# Side-chain requirements of a minibinder for anthranilate 1,2-dioxygenase

The target was the small subunit of a bacterial anthranilate 1,2-dioxygenase.

Target sequence: MIEIEKRLAIQDLLFEYASCLDGDRLEEWLDLFVEECVYKIIPKQNVTLGLPVTLMLCENKNMLRDRIVSLRQANEYSIHTDKHIIGQFNIKKEPEKKSFMVEANYALFQTDNEGNGSLYSFGSYFDEVAFDNNVPKFLCKTVIVDNWSIPHMLSTPI

Starting binder sequence: RRRLRYRDGDQDVEVEFDLYVRHLPGWSIEYKLERGSETDELIQYVLSVYLRSPDTGKLHHILSILFRQRKRRR

All structures described here, like every gain, loss and neutral result, were computed rather than measured.

## Strand 5 of the binder

The first variant, L63A, shortened a leucine that lay against the target's M153 and S155. It ranked better and became the parent sequence. A63 kept only the M153 contact, but binder L19 and T39 now met target M153 and W148, respectively, and binder Q44 moved its hydrogen bond from target N46 to the W148 backbone. The smaller side chain may have let the binder settle differently.

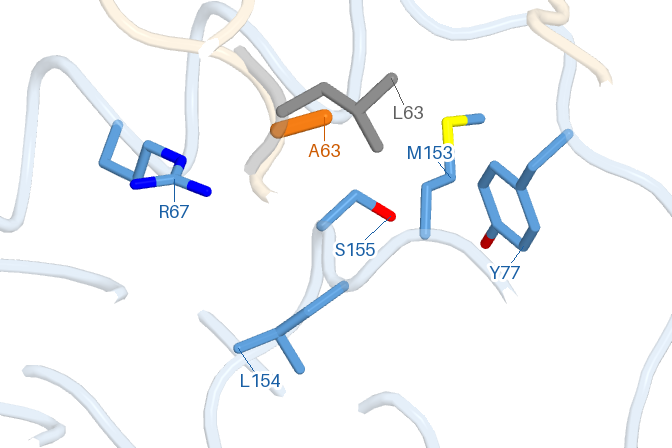
L63A near target M153 and S155, with the old side chain in gray, the new one in orange and target residues in blue. These views use one predicted model apiece and draw its polar contacts as dashes; the description keeps to bonds found in a majority of the models.

F67W enlarged an aromatic residue that only grazed the target's W148 and S149. The predicted effect was neutral, and F67 was retained. Tryptophan made equally little contact, so its larger ring apparently had nothing more to engage. Binder Q44 shifted its hydrogen bond back to target N46.

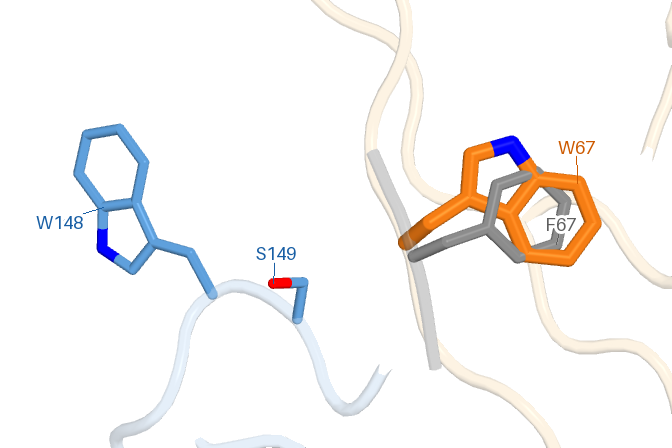
F67W beside target W148 and S149.

I62E placed a charge at a position whose backbone hydrogen-bonded to target R67. The ranking was essentially unchanged, and the substitution was set aside. E62 bonded to target S70 instead, an exchange that may have been roughly even.

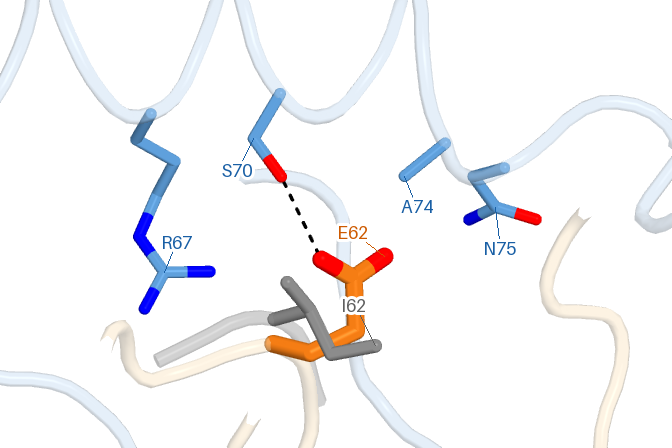
I62E with target R67, S70 and A74.

I62Y replaced the same isoleucine with an aromatic residue. This variant ranked level with the parent sequence, which kept I62. Tyrosine preserved the bond to target R67 and added packing against A74 and M153, suggesting that extra contact here was of little value.

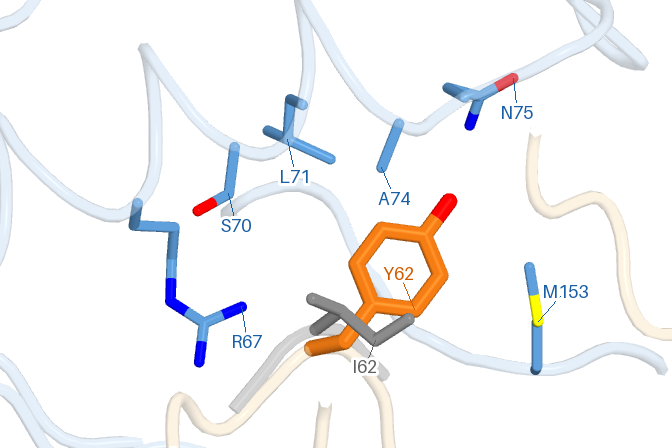
I62Y among target R67, A74 and M153.

L66H altered a leucine nestled among the target's P43, L55, W148, S149 and I150. It was predicted to weaken binding greatly. Histidine touched the same residues and hydrogen-bonded to the W148 backbone, while binder Q44 lost its own bond there. A polar ring was probably costly to bury in this largely hydrophobic pocket.

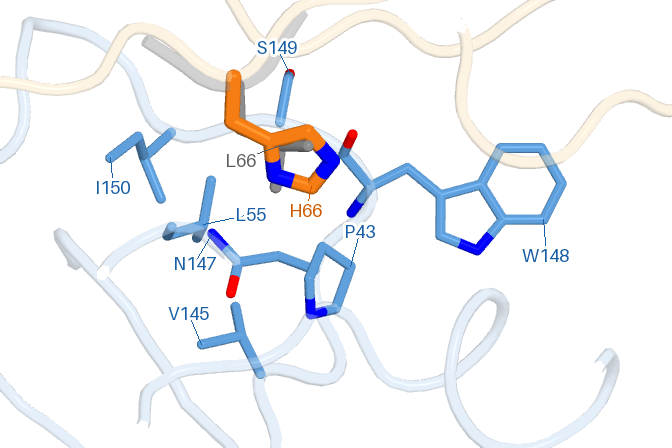
L66H with target P43, L55, W148 and I150.

L66T put a smaller, branched side chain into that pocket. The predicted effect was negative, so L66 stayed. Threonine retained the backbone pairing with target I150 but no longer reached P43 or W148. Together, the two variants suggested a need for both reach and nonpolar character.

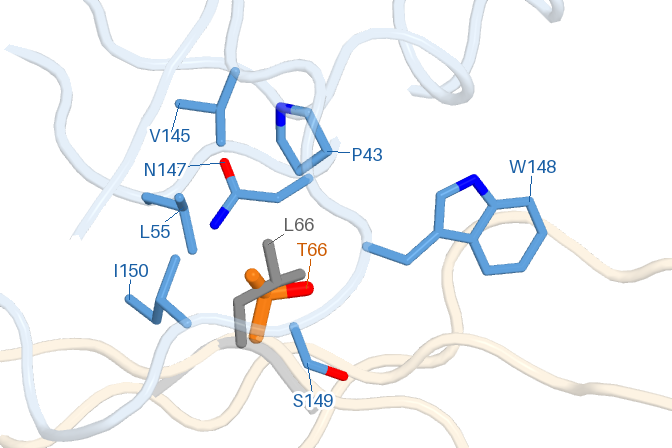
L66T with target P43, L55, W148 and I150.

## Around the target's E76 and M153

Y20H changed a binder loop residue that rested on target E76 and Y77 and paired with the E76 backbone. The substitution was predicted to strengthen binding and was carried forward. Histidine kept the E76 interactions but lost Y77, while binder A63 gained contact with target S155. A smaller ring may have fitted more easily, although the contacts offered no clear explanation.

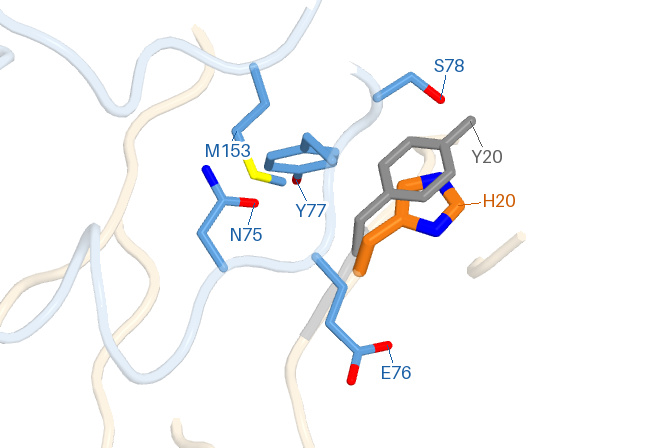
Y20H beside target E76 and Y77.

In strand 5, I65L moved the branch point of a side chain that touched target M153. Its predicted effect was positive, and it joined L63A and Y20H in the parent sequence. Leucine reached H152 as well as M153, probably because its shape suited this surface better. Binder V49 also met M153, while binder L19 and A63 lost contact with M153 and S155, respectively.

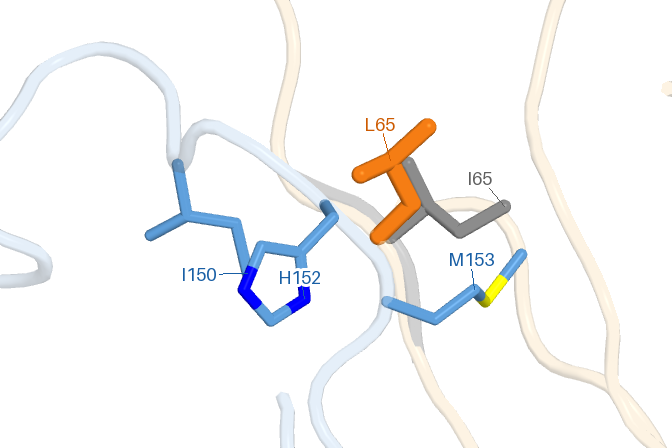
I65L near target I150, H152 and M153.

## Strands 3 and 4 near the target's N46

Q44I removed the strand 4 amide that hydrogen-bonded to the backbone of target W148. The variant ranked worse. Isoleucine lay against W148 but could not supply that bond, and binder S37 lost its backbone bond to target N46. Nonpolar packing seemed a poor replacement for these polar interactions.

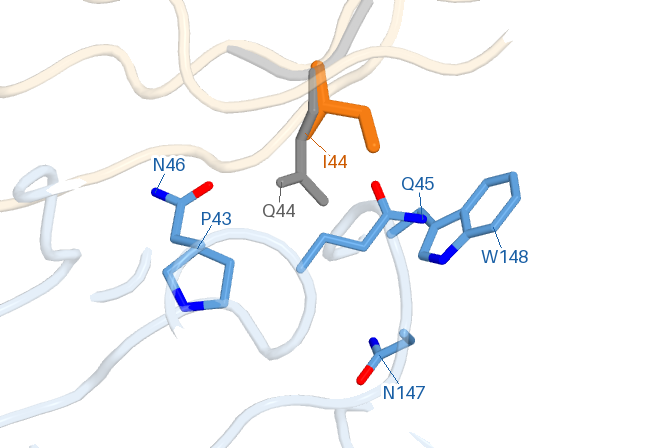
Q44I with target N46 and W148.

Q44L exchanged the same glutamine for leucine. It ranked far worse, and Q44 was kept. No reliable bound arrangement was predicted, so its contacts could not be interpreted, but the result was consistent with a need for a hydrogen-bonding side chain.

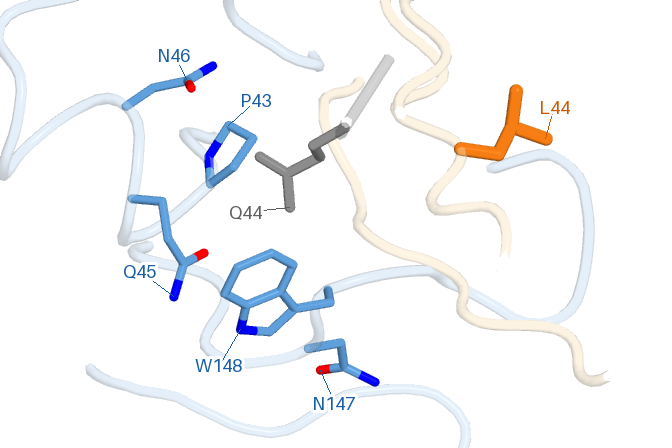
Q44L superimposed on the pose of the parent sequence, near target N46 and W148.

G36A added a methyl group in strand 3, where glycine lightly brushed target N46 and L51. Predicted binding hardly changed, and glycine remained. The A36 backbone took over the hydrogen bond to N46 from binder S37, which presumably left no net gain.

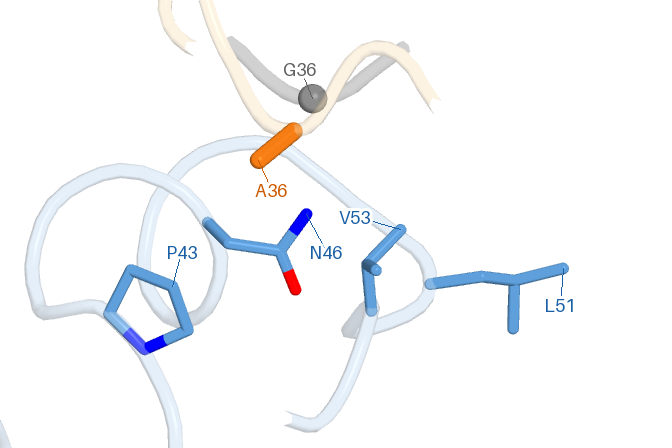
G36A near target N46, L51 and V53.

V46F enlarged a strand 4 valine that sat against target V53 and L55. The predicted effect was negative. Phenylalanine additionally touched target P43, N46 and T54, but the bond from binder S37 to N46 disappeared. Despite its wider contact, the ring may have crowded a site better suited to valine.

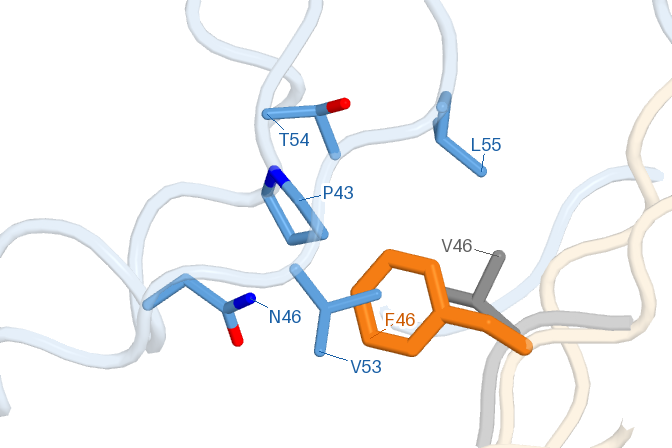
V46F among target P43, N46, V53, T54 and L55.

## Strands 4 and 5 against the target's L55, W148 and M153

S64L replaced a strand 5 serine that touched target L55, hydrogen-bonded to its backbone and paired with the main chain of L154. The variant ranked far below the parent sequence. Leucine kept that pairing and contacted L55, M56 and L154, but the bond to L55 was gone, as was the bond from binder I62 to target R67. Both the missing hydroxyl and the added bulk probably contributed.

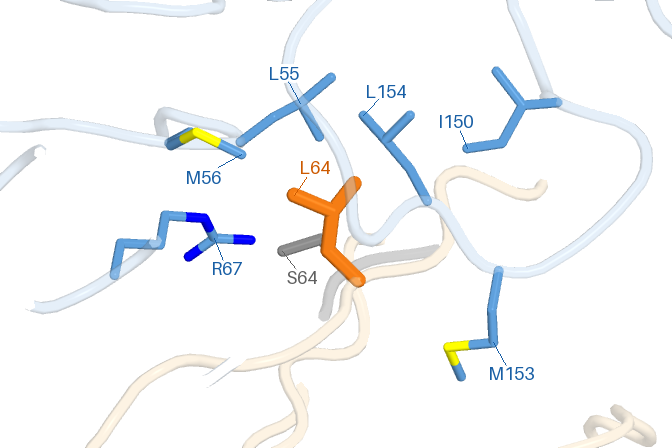
S64L with target L55, M56 and L154.

L42M changed a strand 4 leucine in marginal contact with target W148. The predicted effect was neutral, and the substitution was not adopted. Methionine made no consistent contact with the target, suggesting that this position was peripheral.

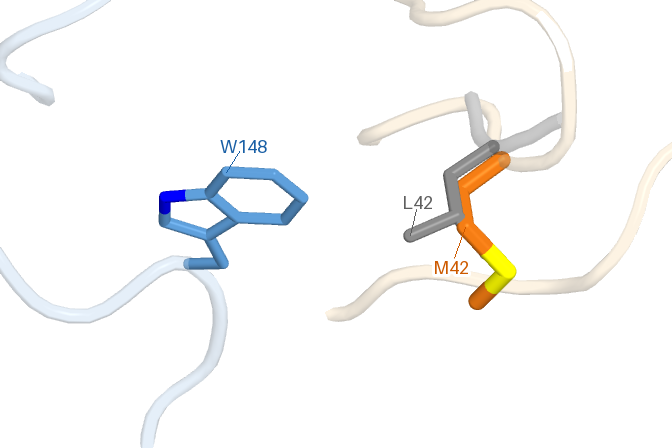
L42M near target W148.

V49H introduced a polar ring in strand 4, where valine rested on target M153. It was predicted to weaken binding sharply. Histidine still touched M153, but binder Q44 lost its bond to target W148. The larger, more polar residue was probably a poor partner for methionine and may have shifted the strand.

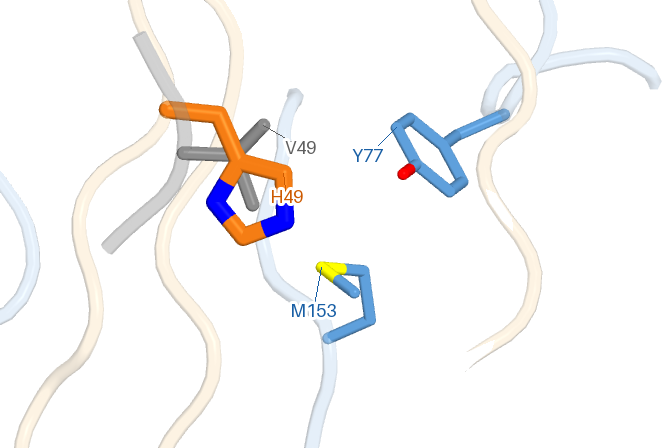
V49H beside target Y77 and M153.

F67V removed the strand 5 aromatic ring that skimmed target W148 and S149. This variant ranked worse, leaving the parent sequence unchanged. Valine made similarly faint contacts, so the interface did not explain the decline. Since tryptophan had been tolerated, a large aromatic residue may have supported the binder's own fold.

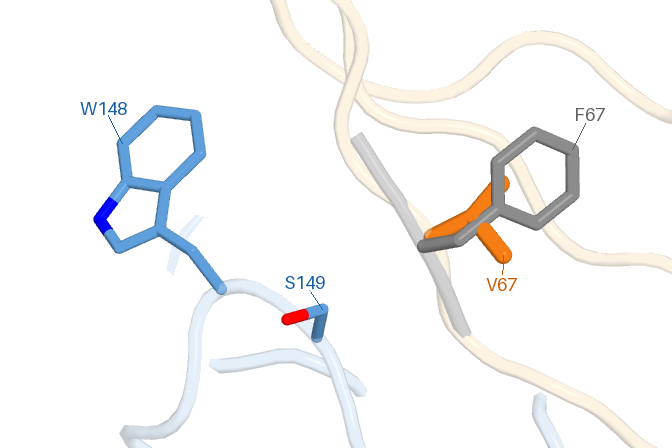
F67V beside target W148 and S149.

## The interface as a whole

The best design combined L63A, Y20H and I65L. It ranked far better than the starting sequence, and its interface was predicted with confidence.

Final binder sequence: RRRLRYRDGDQDVEVEFDLHVRHLPGWSIEYKLERGSETDELIQYVLSVYLRSPDTGKLHHIASLLFRQRKRRR

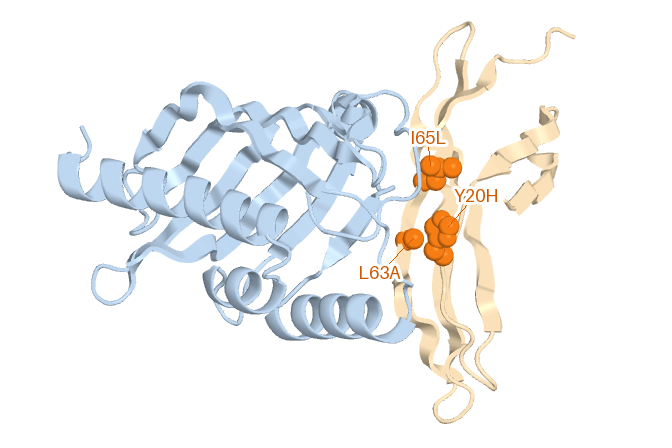
The final complex, with the target in pale blue, the binder in pale orange and side chains that differ from the start as orange spheres.

The predictions favored a binder that presented well-fitted aliphatic side chains from strands 4 and 5. Binder L66 filled the pocket lined by target P43, L55, W148 and I150, binder V46 covered target V53 and L55, and binder V49, A63 and L65 gathered around target M153. Alanine was preferred to leucine at position 63, and leucine to isoleucine at 65.

Polar side chains were favored where they could bond to the target's backbone, as binder Q44 did at W148 and binder S64 at L55. In the loop beside target E76, histidine outranked tyrosine at position 20. Binder positions 36, 42 and 62 tolerated the substitutions tried, while 67 did best with an aromatic ring.

The predictions disfavored polar residues at binder positions 49 and 66, aliphatic replacements at 44 and 64, and a bulky ring at 46. Touching more of the target was not enough to improve a design, particularly when it cost a hydrogen bond.